# Fitting a minibinder to the DNA repair protein MmcB-related protein

A tyrosine on one strand of the target, the DNA repair protein MmcB-related protein, lay against both helices of a 63-residue minibinder. All structures and binding outcomes described here were predicted by computation, and none was measured.

Target sequence: MKTLDIIQGFCDHVFRDKKGNRIFPNIFVGKWEADLLEVTRSRLTYEYEVKVSRCDFHKDKKKSDKYGKNKFDVVTSGQRTNYFYYIVPKSLIKPDEVPDFAGLIYAYEGSVQCYSLEKGRYAVKRIFFEVVKPAQKVSDMKADDNFIRKLDLSMYYRYHQMRRDNYKNKE

Starting binder: SNDDFFSEAEAKALNRLFALVGDDDETLRQVMKRYKERKPDDDLTEEEVMAIFEEALAEVRAQ

Co-folded model of the target and the binder:
Amino acid sequence: MKTLDIIQGFCDHVFRDKKGNRIFPNIFVGKWEADLLEVTRSRLTYEYEVKVSRCDFHKDKKKSDKYGKNKFDVVTSGQRTNYFYYIVPKSLIKPDEVPDFAGLIYAYEGSVQCYSLEKGRYAVKRIFFEVVKPAQKVSDMKADDNFIRKLDLSMYYRYHQMRRDNYKNKE
Amino acid sequence: SNDDFFSEAEAKALNRLFALVGDDDETLRQVMKRYKERKPDDDLTEEEVMAIFEEALAEVRAQ
């Protein structure tokens, strides 16, 4: 299971199961890029960081210990997002291995039965997500209209760049 | 398609509907057409989806 698979699956999970929430993959929040940022209908913010190997997770933890005041100081500053989660393949990391402020989500593959008028019954593969440790609230800040507008504009520009690239590659 | 984007609640309810209709694919088709027409654009619980399925199923079987 690769990082991109988890990012794509989590975006789809929010789209299907959390109507009205915004989901932003690979987006800057201040000076730091988030793998995923979710903004709820009630203007709460969730940062998600994807780790797909124990080596990758422990390097991040070691970087945090060496440069940790910069990264974890920013996350816990009260000036970024309300919540921070790691997303990892199921059972890769145990709940007690993450910092106390951080939550933990397991990603795992499965399938669901679906229906369409054209195909009838059919199975669809999905990545499922299970919260195994809740995050502590690290900020009371709500997303305001300007914050959301900047995120929406980033997606608008990203869409149009992809649209132009797709048209160009058609030749 | 939208059919590939069934929520977890919808997917669970759909499995229960499959059990209720068995191999009766025409009844299933008619129930799903009514569901598509009636589902609100909001997050439904599994039981709310089942309520719509059961009402539609009763209507189809009464014809």

That tyrosine, Y115, was surrounded by binder residues F6, L14, L28 and M32. Nearby, target R121 formed a salt bridge with binder D25. The binder's N-terminal loop ran past target R16, Y122 and R126, while the loop after helix 2 met target K18, K19 and R41.

Each candidate added mutations to the parent, the best design up to that point. Because mutations came in groups, any explanation resting on one of them is an inference.

## The N-terminal loop and the start of helix 1

With F5Y+E8D+A11K, the modelled complex seemed far more loosely bound than with the starting design. In the parent, binder F5 had rested on target D12 and R16, binder E8 had hydrogen-bonded to target D17, and binder A11 had touched target V112. A charged lysine may have suited that valine poorly, but the candidate had no reliable pose to inspect.

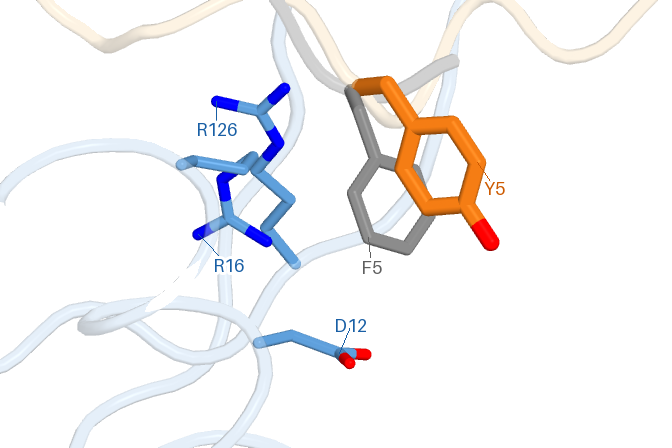
F5Y laid onto the parent's pose near target D12, R16 and R126, with the old side chain gray, the new one orange and target residues blue. These views use one predicted model apiece and draw its polar contacts as dashes; the description keeps to bonds found in a majority of the models.

E8N+F18L+D43N rendered the binder more potent in predicted binding. Binder E8 had placed a negative charge beside target D17, whereas neutral N8 kept the backbone hydrogen bond, added hydrogen bonds to target D17 and R126, and touched target F128. Binder L18 and N43 preserved their predecessors' contacts, so position 8 was a plausible, though unproven, source of the gain. This candidate became the parent.

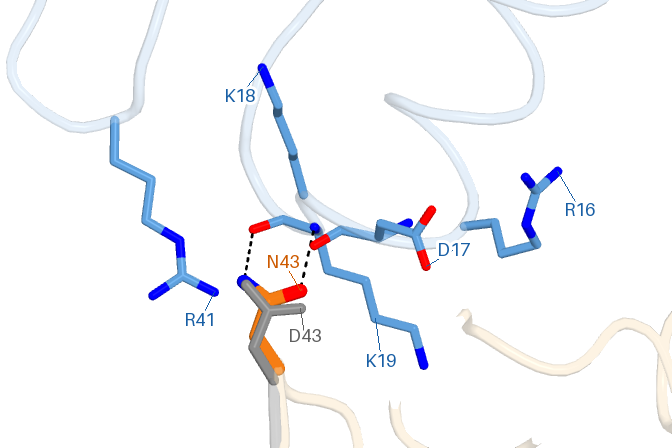
D43N beside target K18, K19 and R41.

Per the model, S7D+N8R+D42E probably lowered affinity for the target. Binder D7 brought a like charge close to target D17, and binder R8 lost the asparagine's extra hydrogen bonds. Binder E42 also gave up the salt bridge to target R41, a reminder that keeping a charge need not keep its geometry.

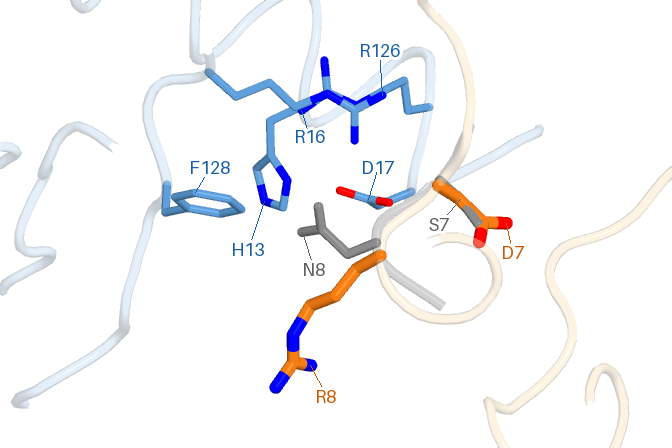
N8R and S7D near target R16, D17, R126 and F128.

For the F6Y+S7D+R29W candidate, the computed strength of binding shrank sharply. Binder F6 had packed against target C114 and Y115, while binder R29 had only grazed the target. An added hydroxyl in that packing, or an acid beside target D17, might have been costly, but the new pose was too uncertain to tell.

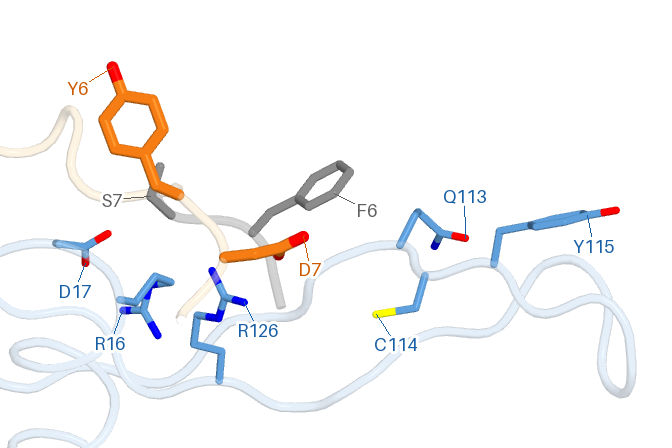
F6Y and S7D near target D17, C114, Y115 and R126.

Predicted binding by the D3E+F6Q+K36F candidate surpassed that of the parent. Binder D3 had lacked a steady partner, but the longer E3 formed a salt bridge with target K119 and contacted target Y122. Binder Q6 stayed against target C114 and hydrogen-bonded to the backbone of target Q113. On helix 2, F36 covered target Y115 and L117, a largely nonpolar surface that the lysine had scarcely reached. Binder D4 also gained salt bridges to target R16 and R126. All three mutations were carried forward.

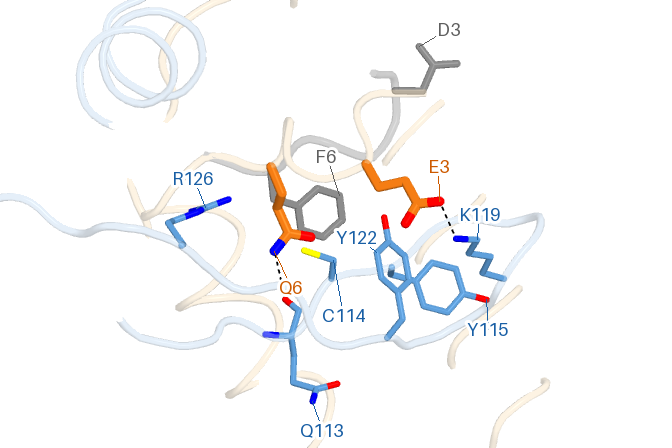
F6Q and D3E among target Q113, C114, K119 and Y122.

## Helix 2 and the binder's loops

With F5V+D25K+D42E, the binder's predicted hold on the target loosened greatly. Binder D25 and D42 had paired with target R121 and R41, respectively. No dependable pose emerged, but reversing the charge that faced target R121 could have turned attraction into repulsion.

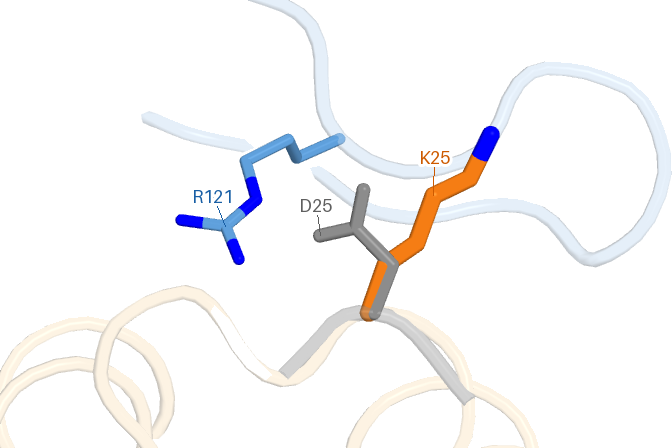
D25K laid onto the parent's pose beside target R121.

With E3A+F5M+L28N, the computed complex seemed much more loosely bound, and its arrangement was unresolved. Alanine could not reproduce the salt bridge from binder E3 to target K119. Polar asparagine was also a doubtful substitute for binder L28, which had packed against target Y115 and R121.

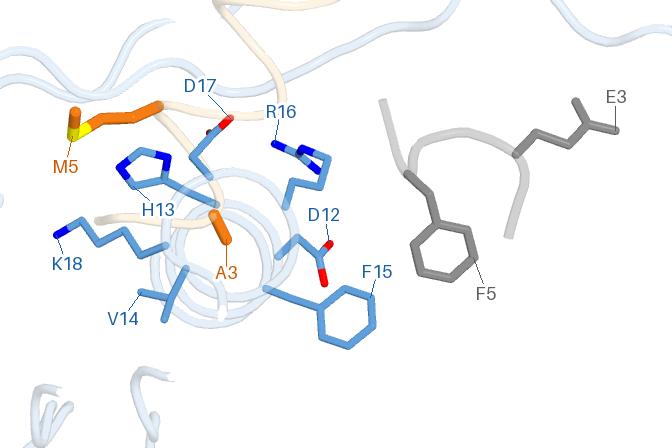
E3A and F5M laid onto the parent's pose, with target D12 through K18.

A11S+D25M+F36L rendered the binder less potent in the prediction. Binder S11 gained a hydrogen bond to the backbone of target Q113. However, target R121 lost both its salt bridge to binder position 25 and its backbone hydrogen bond with binder G22, and the smaller binder L36 reached target L117 but not Y115. Those losses apparently outweighed the new bond.

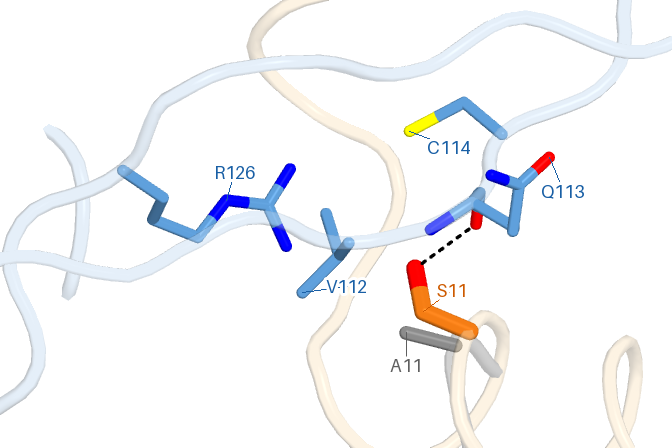
A11S beside target V112, Q113 and C114.

Per the model, D4V+F5Y+N43D probably reduced affinity. Valine removed the salt bridges from binder D4 to target R16 and R126, a likely cost between two positive side chains. Binder Y5 found target F15 and binder E3 gained contacts, evidently without compensating, while binder D43 made the same contacts as the asparagine.

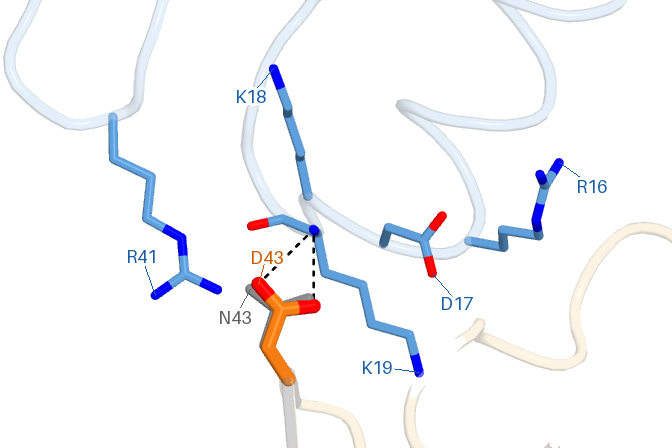
N43D beside target K18, K19 and R41.

For the F5Y+K33R+D41P candidate, predicted binding strength fell steeply, leaving no trustworthy pose. Binder F5 and K33 had only brushed the target, but binder D41 had formed a salt bridge with target K19. Proline removed that charge and may also have constrained the loop's backbone.

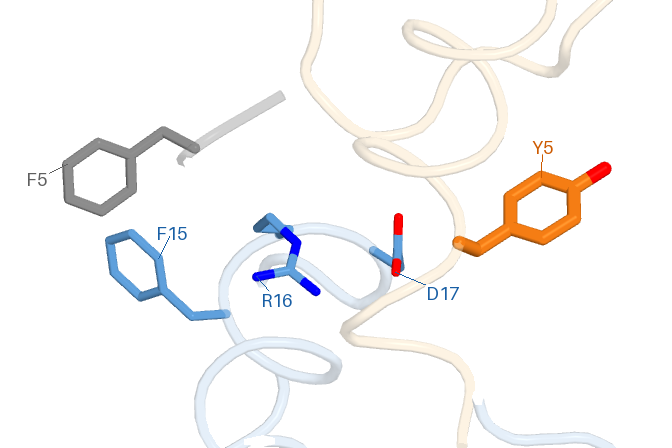
F5Y laid onto the parent's pose near target F15, R16 and D17.

## Helix 1 and the target strand from V112 to Y115

Computed binding by the D4Y+L14N+M32I candidate trailed far behind that of the parent. The mutations removed the acid serving target R16 and R126, made the side chain facing target Q113 and C114 polar, and put a branched residue in place of the flexible methionine on target Y115. Without a credible pose, the effects on contacts remained unknown.

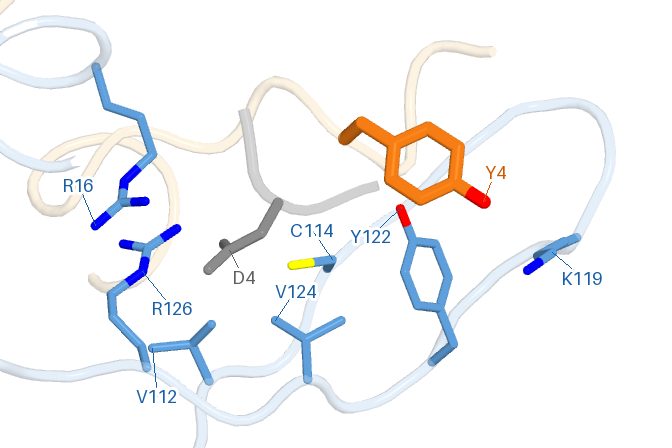
D4Y laid onto the parent's pose near target R16, V124 and R126.

With S7Y+N8Y+L14N, the modelled hold on the target loosened markedly, and the binder could not be placed with confidence. Two bulky rings may have crowded the area where binder N8 had bonded to target D17 and R126. Binder position 14 again lost its nonpolar side chain.

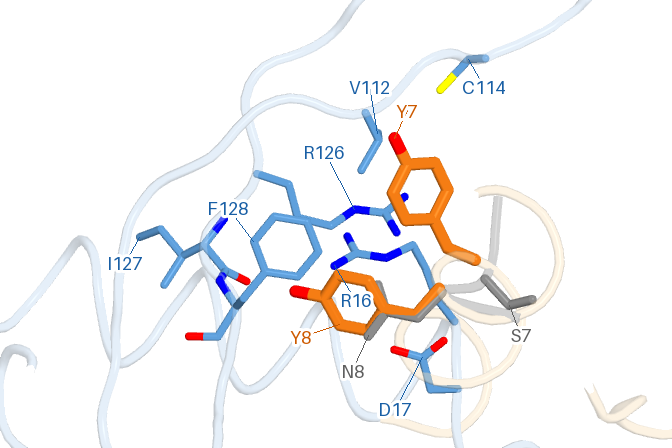
N8Y and S7Y laid onto the parent's pose near target D17, R126 and F128.

With N8H+A11L+N43H, the predicted complex seemed far more loosely bound. Binder H8 retained only the backbone hydrogen bond to target D17, and binder H43 lost both the packing on target K18 and the bond to the backbone of target K19. Binder L11 reached target C114 as well as V112, so a broader contact there was not enough to rescue the candidate.

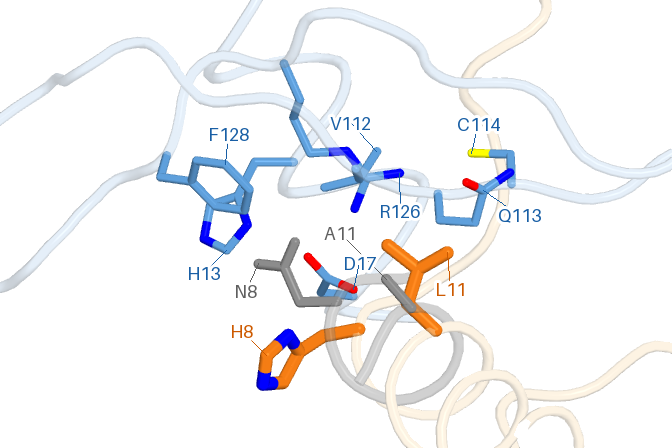
N8H and A11L near target D17, V112, C114 and R126.

E3F+L18F+K33Y left the binder about equally potent in predicted binding, and the parent was retained. Binder position 3 traded target K119 and Y122 for D12 and F15, and binder D4 lost its salt bridge to target R16. Binder F18 kept the leucine's partners, while binder Y33 settled on target L117. New aromatic packing may have balanced the lost polar contacts.

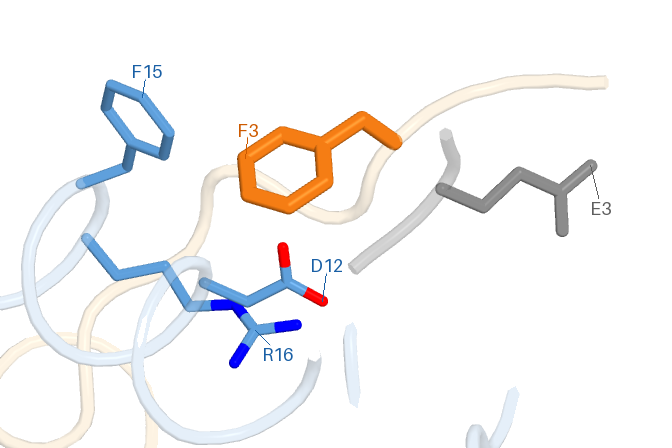
E3F near target D12, F15 and R16, with the parent laid onto the new pose.

Per the model, N8E+A11V+L18F probably boosted affinity. Binder V11 offered target V112 a larger nonpolar partner, and binder F18 lay against target R121. At the N-terminus, binder S1 and N2 gained hydrogen bonds to target K119, and N2 another to the backbone of target A123. Yet binder E8 gave up the asparagine's extra bonds and restored the like charge near target D17, so contacts at position 8 did not explain the gain. This candidate became the parent.

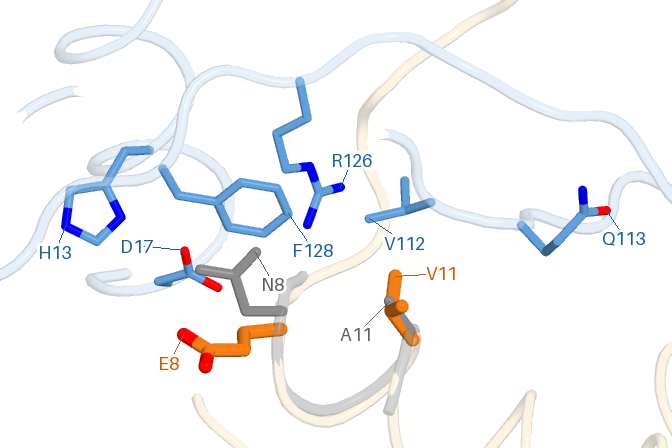
N8E and A11V near target D17, V112 and R126.

For the E3K+L14I+F18W candidate, the expected strength of binding shrank. Binder K3 kept the backbone bond to target Y122, and binder W18 touched target Q113 as well as R121. Binder I14, however, lost the leucine's packing on target C114 and Y115, suggesting that shape mattered here along with hydrophobicity.

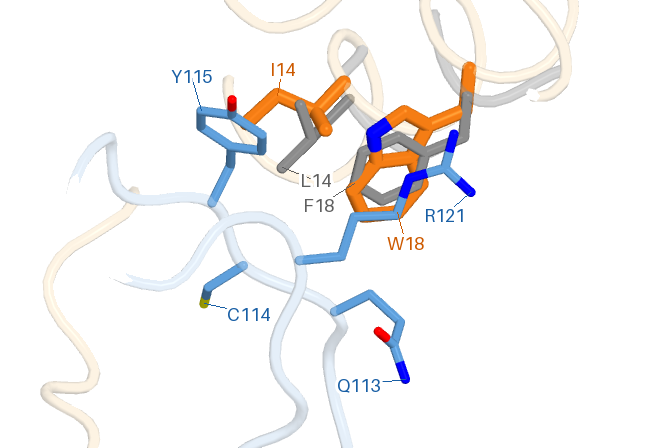
F18W and L14I beside target Q113, C114, Y115 and R121.

## Around target Y115 and L117

Predicted binding by the F5L+E8L+M32L candidate fell far short of the parent's. Binder L8 removed the like charge near target D17 and touched target F128, binder L5 still skimmed target R16, and binder L32 remained on target Y115. These local contacts did not explain the drop. Farther away, binder S1 and N2 lost their hydrogen bonds to target K119, which may have contributed.

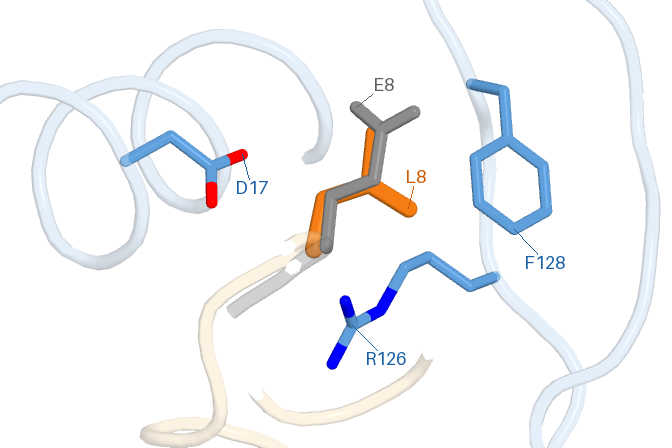
E8L beside target D17, R126 and F128.

With Q6L+M32I+K33R, the computed hold on the target weakened greatly. Binder L6 still touched target C114 but could not make the glutamine's hydrogen bond, which in this parent went to the backbone of target Y115. Contacts at binder positions 32 and 33 changed little. The binder's N-terminus again released target K119, and binder E3 came close to the like-charged target E118.

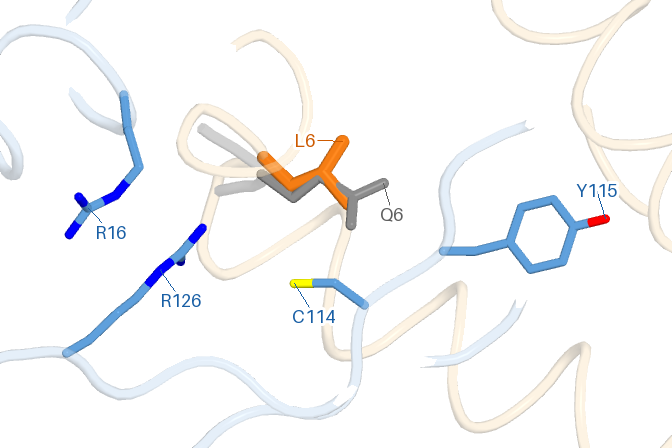
Q6L beside target C114, Y115 and R126.

With V11A+K33R+F36Y, the modelled complex seemed more loosely bound. Binder Y36 added a hydrogen bond to the backbone of target Y115, but binder A11 hardly reached target V112, and binder R33 stayed marginal. Thinner packing and the renewed loss of the N-terminal bonds to target K119 may have outweighed the addition.

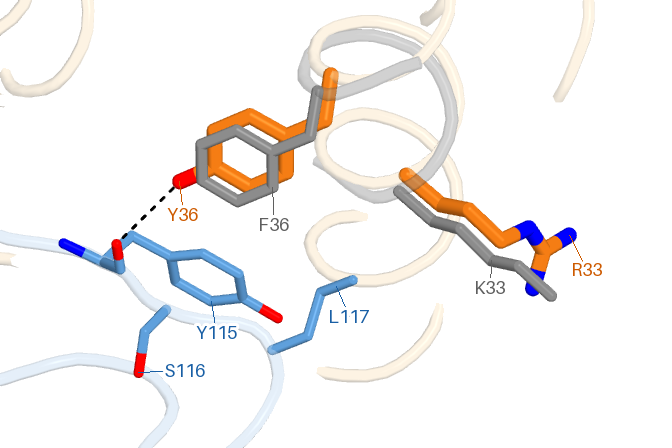
F36Y and K33R beside target Y115, S116 and L117.

## The whole interface

The best design was the one produced by N8E+A11V+L18F. It was predicted to bind far better than the start, with a confidently modelled interface. Positions 8 and 18 had reverted, leaving the net mutations D3E+F6Q+A11V+K36F+D43N.

Final binder: SNEDFQSEAEVKALNRLFALVGDDDETLRQVMKRYFERKPDDNLTEEEVMAIFEEALAEVRAQ

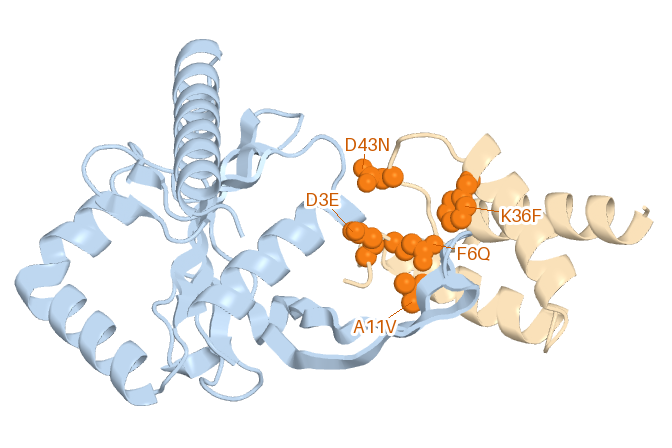
The final complex, with the target pale blue, the binder pale orange and side chains that differ from the start as orange spheres.

The predictions favored a nonpolar helical face, with binder V11 on target V112, binder L14, L28 and M32 around target Y115, binder F18 on target R121 and binder F36 on target L117. Around it they favored aspartates facing arginines: binder D4 with target R16 and R126, binder D25 with target R121, and binder D42 with target R41. Amides at binder positions 2, 6 and 43 bonded to the target's backbone, and the N-terminus lay against target K119. Glutamate or asparagine served at binder position 8, and phenylalanine or leucine at 18.

With the caution that no mutation was tested alone, the predictions argued against replacing those aspartates, making binder L14 or L28 polar, reshaping L14 or M32, or putting an acid at position 7 or a ring at position 8. They also favored leaving binder F5 alone, since every candidate that changed it fared worse, although its sparse contacts did not reveal why.